# Fitting an antibody to a RelE/ParE toxin

Our starting design was an antibody Fv that sat across several strands and a neighboring loop of its target, a type II toxin-antitoxin system RelE/ParE family toxin from an Erysipelotrichia bacterium. Every structure and binding effect here was computed, and none was measured.

The target: MNFRVYFSKYAYQQLNQLEEANRVLLLGWLKKNLEGTNAPRLLGHPLKNILFGHYKFVVGRFRLLILIEDKKLVVLKINETK

The starting design: VH: EVKLEESGGGLVQPGGSMKLSCAASGFTFSRYVMDWVRQSPEKGLEWVAEIKSKAYGYATNYAESVKGRFTISRDDSRSVVYLQMNNLKPEDTGIYYCTGNVFLYWGQGTTLTVSS VL: DIVLTQSPASLAVSLGQRATISCRASESLSTEDHEGLNWFQQKAGQPPKFLIYAAVILYSGVPARFSGSGSGTDFSLIIHPVEEDDTAVYFCQQTKKHPYTFGGGTKLEIK

This is the structural model for those sequences.
Amino acid sequence: MNFRVYFSKYAYQQLNQLEEANRVLLLGWLKKNLEGTNAPRLLGHPLKNILFGHYKFVVGRFRLLILIEDKKLVVLKINETK
Amino acid sequence: EVKLEESGGGLVQPGGSMKLSCAASGFTFSRYVMDWVRQSPEKGLEWVAEIKSKAYGYATNYAESVKGRFTISRDDSRSVVYLQMNNLKPEDTGIYYCTGNVFLYWGQGTTLTVSS
Amino acid sequence: DIVLTQSPASLAVSLGQRATISCRASESLSTEDHEGLNWFQQKAGQPPKFLIYAAVILYSGVPARFSGSGSGTDFSLIIHPVEEDDTAVYFCQQTKKHPYTFGGGTKLEIK
Repeated sequence: MNFRVYFSKYAYQQLNQLEEANRVLLLGWLKKNLEGTNAPRLLGHPLKNILFGHYKFVVGRFRLLILIEDKKLVVLKINETK
Repeated sequence: EVKLEESGGGLVQPGGSMKLSCAASGFTFSRYVMDWVRQSPEKGLEWVAEIKSKAYGYATNYAESVKGRFTISRDDSRSVVYLQMNNLKPEDTGIYYCTGNVFLYWGQGTTLTVSS
Repeated sequence: DIVLTQSPASLAVSLGQRATISCRASESLSTEDHEGLNWFQQKAGQPPKFLIYAAVILYSGVPARFSGSGSGTDFSLIIHPVEEDDTAVYFCQQTKKHPYTFGGGTKLEIK
């Protein structure tokens, strides 16, 4: 019943373009809060329409677009808020 | 397996009427927005009409070129979406596709020809 | 209405090379959470087939050699490496606001 965190090709490229401090922050947060979780949706905000099944997760100034299905949490896009 | 099957197309004279049907299976039809999209050589792909699910009050939207002439409706118990087309014009000629879940699913299309 | 302009109208690409198809919107397609831009593939005699949504997200089962990029008004579909099966017309579509609109299409041929 444990979910695993994955990155899409696009999100992985975004992650590698972040400043090291921000990359460490996001990876640490994902490991602490989502990797191996039994409650993957608890901290997320569900999205609608074409993004049904997708969730927005807020981590500091970052917003993560995550698809939740089949025991997987797939980080699809990383956005930075101002 | 998702399946959308359109029917009801054919030849009609200008000013005539026709009703298209789309039978859906393989997904929870009542949860999803359904749309009609048409395709012609002259105009390419054109969105025609949308009908939202019950959760959104079955709200409808239409392309300006068909507003007042076309009516989209749905029957969730039978998993069917309809397009009633009145006062048909030659420019309405094309292949009509039923689509579901915000254009994720497509039927094979049914051809409407409006010609005198 | 939001106008989508695709370029080129057609292109021929050698097997194994990169194909890049452009879509430009007459106004921004950005929303709070995503870009309202989809890509479709249409082979002769078939309905359009969903490829990419939210400009950059590959639909399940679509080969990894397809990718999308862009934001705001400028978007690209990239196919690398190009294979024989990729011969088709490719369409962009915006779903940011009604009426939803499509690009005019780009025909890809393998030479």

I'll number each chain sequentially and label antibody residues VH or VL; unlabeled residues are the toxin's.

VL made most of the contacts. VL E32 formed salt bridges with K56 and R63, and VL D33 with K56. VH V102 and VL H34, F50 and Y53 gathered around the loop residues I50 and L51, while VL V56 rested against Y10 and VL I57 against L76. Each mutant was built on the best design so far, which I'll call the template.

## Mutant 1

The VH R31M/VL H34P mutant was expected to bind less tightly than the template. VH R31 had only grazed F52, while VL H34 had leaned on L51. Proline may have cost that contact or bent CDR-L1, but the mutant could not be placed reliably.

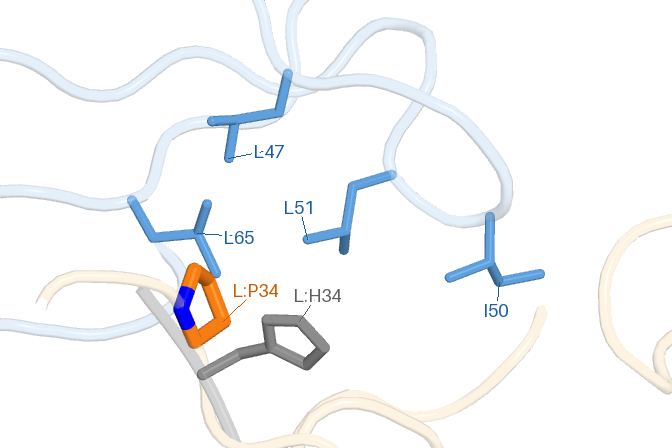
VL H34P, with the old side chain in gray, the new one in orange, and toxin L47, I50, L51 and L65 in blue. Each close-up shows one of several predicted models, with close polar atoms joined by dashes; the discussion ignores those that don't recur across predictions.

## Mutant 2

With VH R31V/Y56Q and VL H34V/V56Y, predicted affinity decreased. Both VH positions had been marginal, whereas the VL pair had touched L51 and Y10. Tyrosine might have been too bulky beside Y10, though four swaps and an uncertain pose left the cause open.

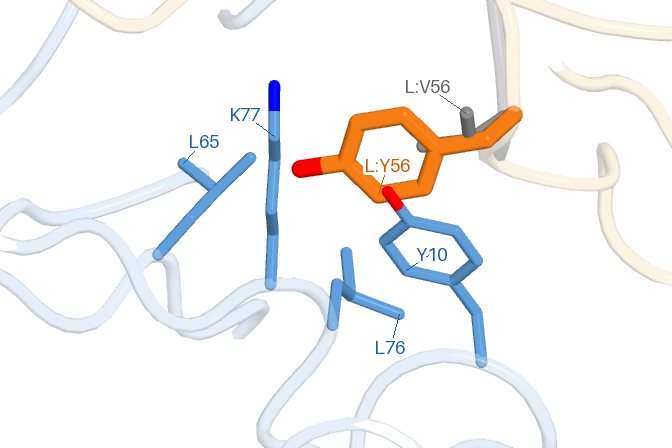
VL V56Y near toxin Y10, L76 and K77, with the mutant laid onto the template's pose.

## Mutant 3

In simulations of the complex, VH R31N/N101D was predicted to bind less favorably than the template. VH R31 had scarcely reached the toxin, VH N101 had no consistent partner, and no trustworthy pose emerged. The contacts did not explain this loss.

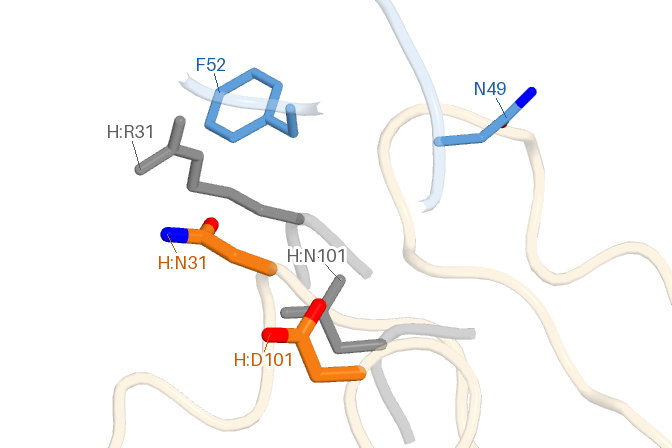
VH R31N/N101D with toxin N49 and F52.

## Mutant 4

Combining VH R31F with VL E32K/E35Q/I57Y was expected to loosen binding. VL E32 had paired with K56 and R63, so lysine there plausibly turned attraction into repulsion. The swaps near K77 and L76 could also have mattered, and the binding geometry remained unresolved.

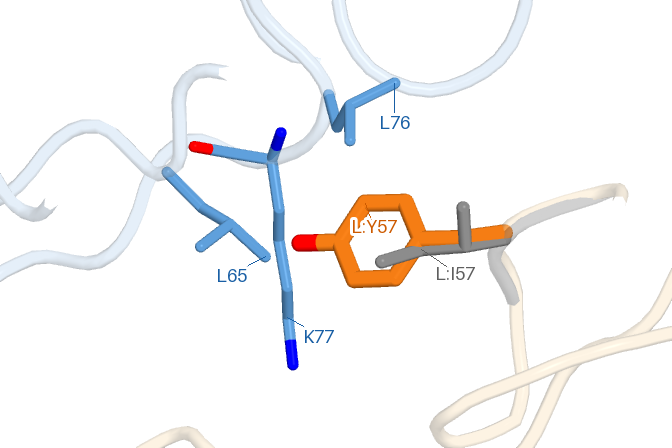
VL I57Y near toxin L65, L76 and K77, with the mutant laid onto the template's pose.

## Mutant 5

As a result of VL E32Q/Y53T, computed affinity fell. Glutamine lacked the charge for salt bridges, and threonine was probably too short to replace a ring that had covered I50 and L51 and hydrogen-bonded to H54. Either could have contributed; no dependable pose was found.

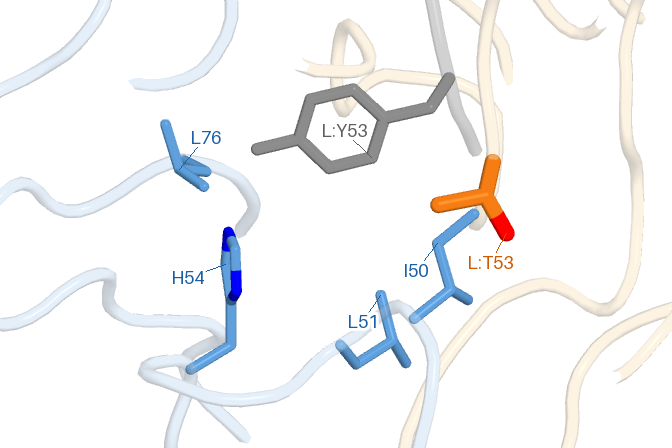
VL Y53T with toxin I50, L51, H54 and L76.

## Mutant 6

In the modelled complex, VL Y53Q/I57K was predicted to bind less favorably than the template, still our starting design. Flexible polar side chains replaced the ring against I50, L51 and H54 and the isoleucine against L76. That likely suited this greasy patch poorly, although the mutant's placement was uncertain.

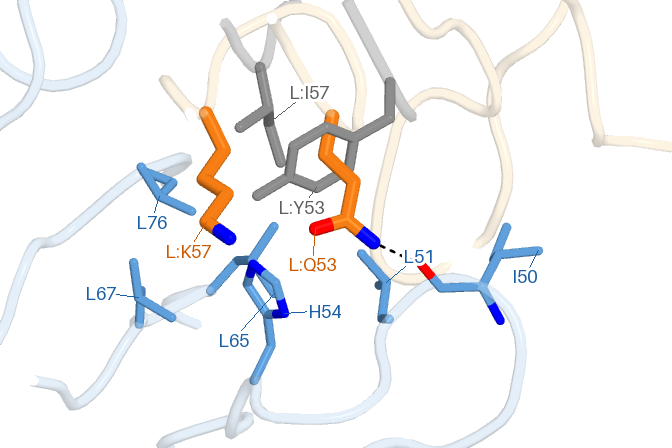
VL Y53Q/I57K with toxin I50, L51, H54 and L76.

## Mutant 7

The VH N101K/VL H34Y mutant was expected to bind more tightly, and it became the template. Histidine had touched only L51, while the larger tyrosine reached I50 too. Next door, VL D33 settled against K56 and gained a backbone hydrogen bond with N79. VH 101 had no stable contact before or after, so better coverage of the loop seemed the likelier explanation, though the swaps were not separated.

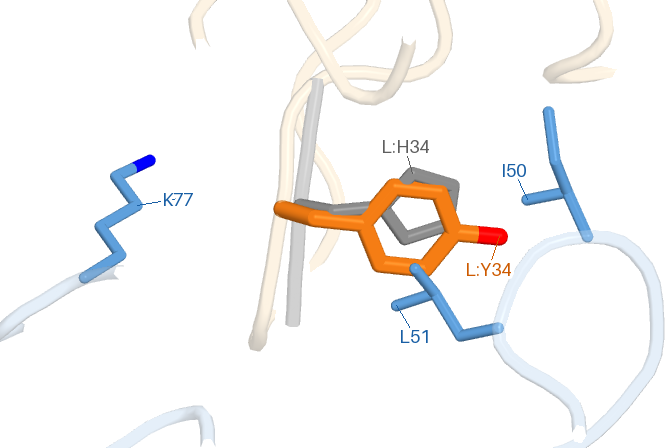
VL H34Y with toxin I50, L51 and K77.

## Mutant 8

With VH Y32W/VL I57E, predicted affinity dropped sharply. In the new template, VH Y32 lay against F52 and VL I57 against L76. Tryptophan may have crowded the first site, and glutamate would have brought charge to a nonpolar contact. There was no reliable pose to check either idea.

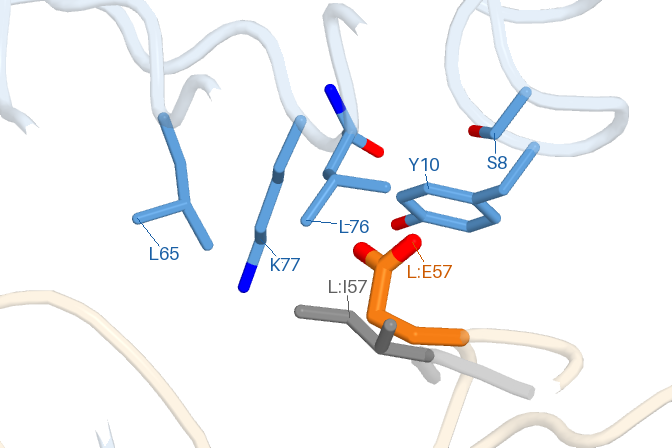
VL I57E with toxin Y10, L65, L76 and K77.

## Mutant 9

In simulations, VH R31S/Y32L with VL D33E/Y53K was predicted to bind far less favorably than the template. The swaps altered two contacts with F52, the aspartate bridging K56 and R63, and the ring beside L51 and H54. Glutamate kept the charge but lengthened its reach. With so much changed and the pose undetermined, no single swap could take the blame.

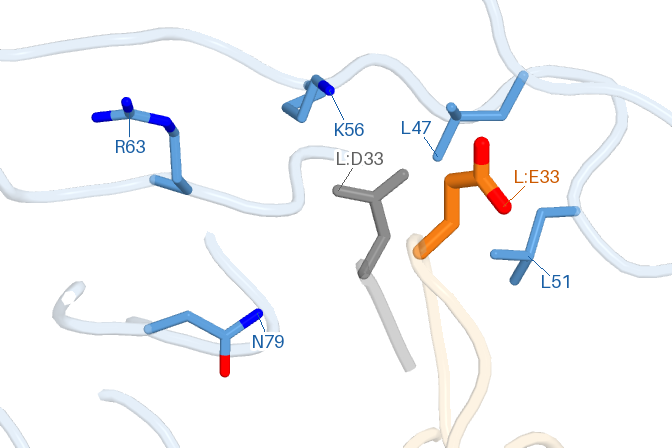
VL D33E with toxin K56, R63 and N79.

## Mutant 10

The mutant carrying VH Y32I/V102Q and VL Y53V/T95D was expected to bind much less tightly. Valine could not supply VL Y53's hydrogen bond to H54, aspartate introduced charge near I50, and the VH partners of F52 and I50 changed too. The loop's surroundings had probably become less accommodating, but no convincing complex emerged.

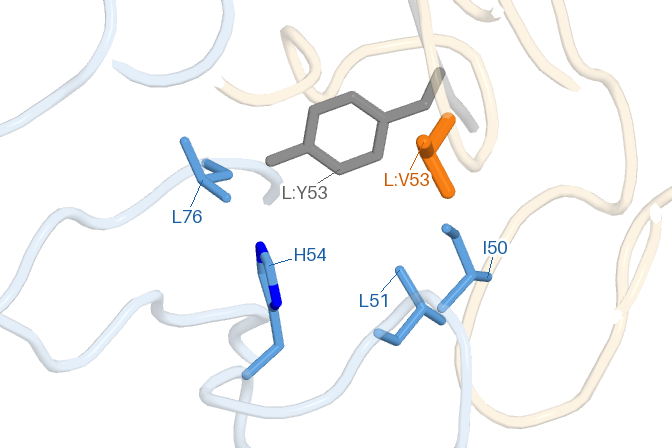
VL Y53V with toxin I50, L51 and H54.

## Mutant 11

As a result of VH Y32L/K101N/V102N and VL D33Y, predicted affinity increased greatly, and all four swaps entered the template.

The pose shifted. VH N101, the original residue restored, now hydrogen-bonded to the backbone of F52. VH N102 did the same with I50 while nestling against N49. Short amides suit exposed backbone, offering it polar partners without adding charge. VH L32 kept contact with F52, and VH Y56 and L104 picked up K48 and L51, respectively.

Meanwhile, VL Y33 gave up aspartate's salt bridges and lay against K56, R63 and L64; the long stems of lysine and arginine can make a good bed for a ring. VL E32 lost its bridge to K56 and moved its backbone hydrogen bond from R63 to N79, and VL Y34 left L51. The gain belonged to the combination.

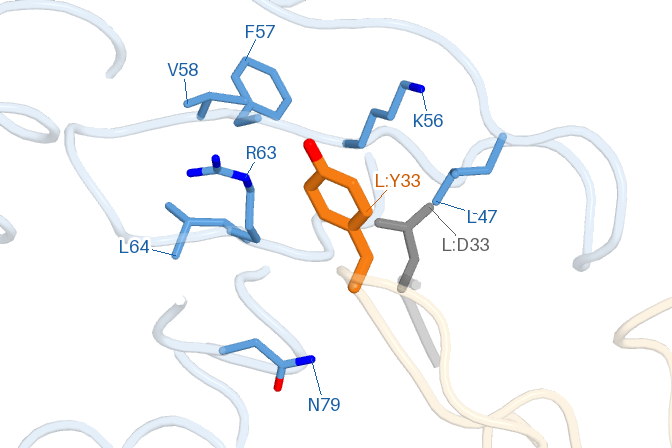
VL D33Y with toxin K56, R63, L64 and N79.

## Mutant 12

In the simulated complex, VH L32G/N102I with VL Y33D/Y34M was predicted to bind less favorably than this new template. VH G32 lost F52, both CDR-H3 hydrogen bonds to the loop backbone disappeared, and VL M34 kept L47 and I50 but missed L65. VL D33 recovered its salt bridges with K56 and R63, which apparently could not make up the difference.

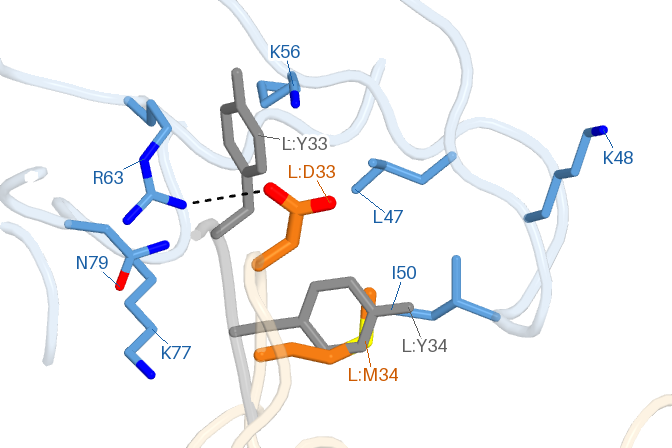
VL Y33D/Y34M with toxin L47, I50, K56 and R63.

## Mutant 13

VH L32Y together with VL E32S/Y34M/Y100N was expected to bind far more weakly than the template. It removed the VL Y34 ring from L47, I50 and L65, and shortened VL 100, which had hydrogen-bonded to N49. Those losses were plausible causes, but the partners of F52 and N79 changed as well, and the pose was unclear.

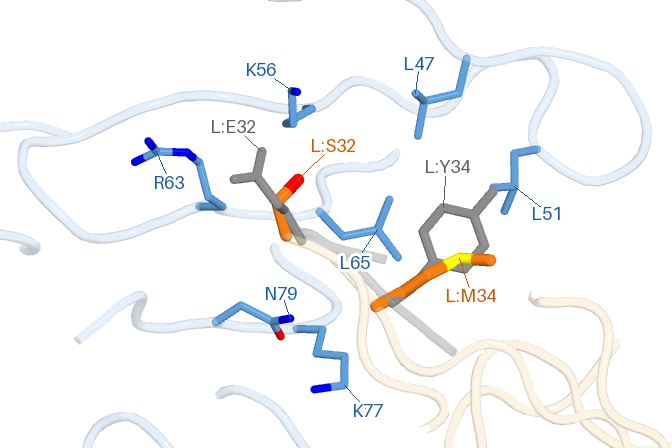
VL E32S/Y34M with toxin L47, R63, L65 and N79.

## Mutant 14

Following VH L32Y/N101V and VL Y33I/V56T, computed affinity fell steeply. Valine had no amide to offer the F52 backbone, isoleucine lacked a flat face for K56 and R63, and threonine added polarity beside Y10. Without a credible pose, these remained suggestions.

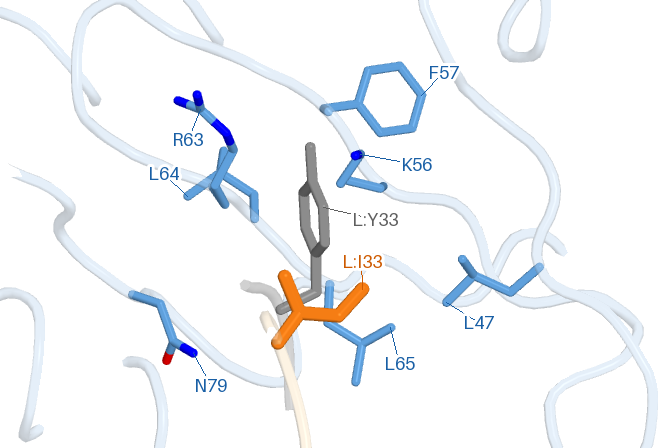
VL Y33I with toxin K56, R63 and L64.

## Mutant 15

In simulations, VH R31S/VL Y34D was predicted to bind much less favorably than the template. The antibody adopted a different pose, with VL D34 forming a salt bridge to toxin K31 and VH S31 just brushing G60. Their predecessors had engaged L47, I50 and L65, and F52, respectively. The new charge pair seemed a poor exchange for that hydrophobic surface.

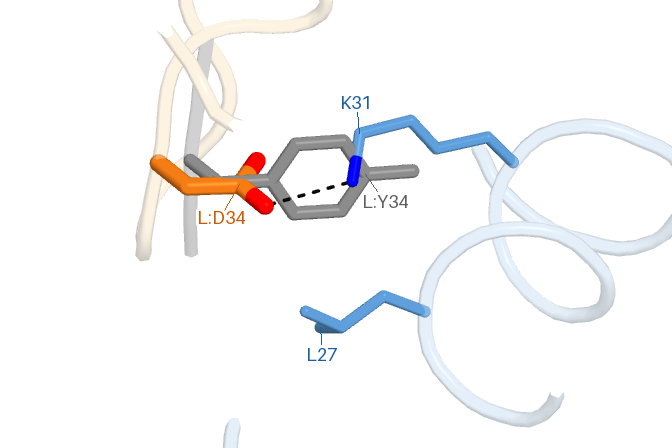
VL Y34D near toxin L27 and K31, with the template laid onto the mutant's pose.

## Mutant 16

The VH Y56D/VL V56I mutant was expected to bind more tightly than the template, and both swaps were kept. VH D56 preserved the contact with K48 and added a salt bridge to it. VL I56 stayed against Y10 but no longer met K77. The charge pair offered a reasonable explanation, though isoleucine may have contributed.

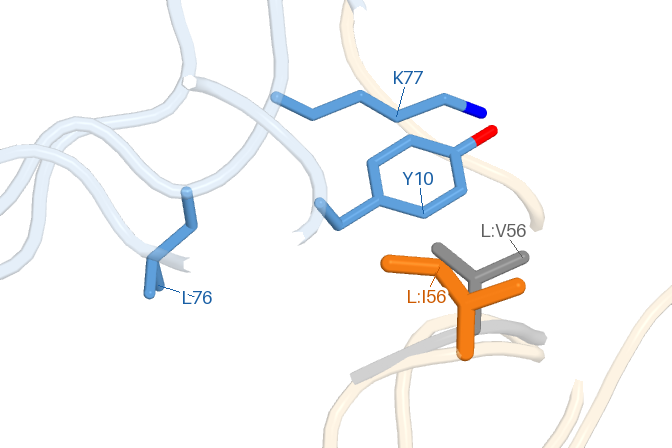
VL V56I with toxin Y10, L76 and K77.

## What this toxin asked of a binder

That last mutant was the best overall, with a confidently modelled interface and far better predicted binding than the start. Its net swaps were VH Y32L/Y56D/V102N and VL D33Y/H34Y/V56I.

The final design: VH: EVKLEESGGGLVQPGGSMKLSCAASGFTFSRLVMDWVRQSPEKGLEWVAEIKSKADGYATNYAESVKGRFTISRDDSRSVVYLQMNNLKPEDTGIYYCTGNNFLYWGQGTTLTVSS VL: DIVLTQSPASLAVSLGQRATISCRASESLSTEYYEGLNWFQQKAGQPPKFLIYAAIILYSGVPARFSGSGSGTDFSLIIHPVEEDDTAVYFCQQTKKHPYTFGGGTKLEIK

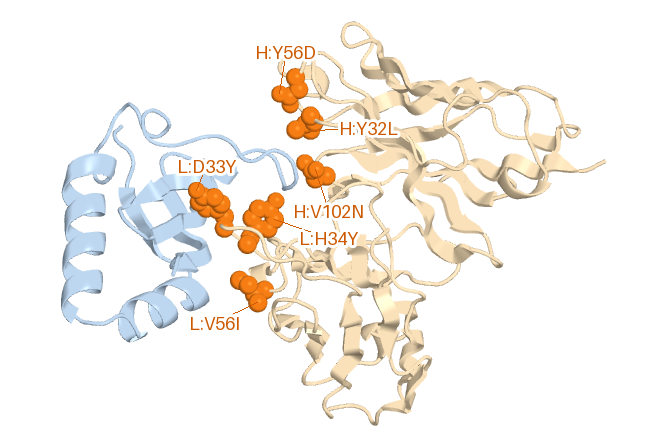
The whole final complex, with the toxin in pale blue, the antibody in pale orange, and side chains that differ from the start as orange spheres.

The predictions favored holding the toxin's L47 to F52 loop by both its side chains and its backbone. VL Y34, F50, Y53 and Y59 and VH L104 covered its aliphatic residues, while VH R31 and L32 met F52. Asparagines at VH 101 and 102 bonded to the backbone, and tyrosines at VL 100 and 53 to N49 and H54.

Around that core, they favored a ring at VL 33 against K56 and R63, and branched hydrophobic residues at VL 56 and 57 against Y10 and L76. Acids at VH 56, VL 32 and VL 35 paired with K48, R63 and K77, respectively.

They disfavored mutants that removed the rings at VL 34 or 53, put charge at VL 34 or 57, or gave up the acid at VL 32. Because every swap came with others, these preferences remained inferences. Overall, new salt bridges accompanied better predicted binding when hydrophobic contacts and backbone hydrogen bonds stayed in place.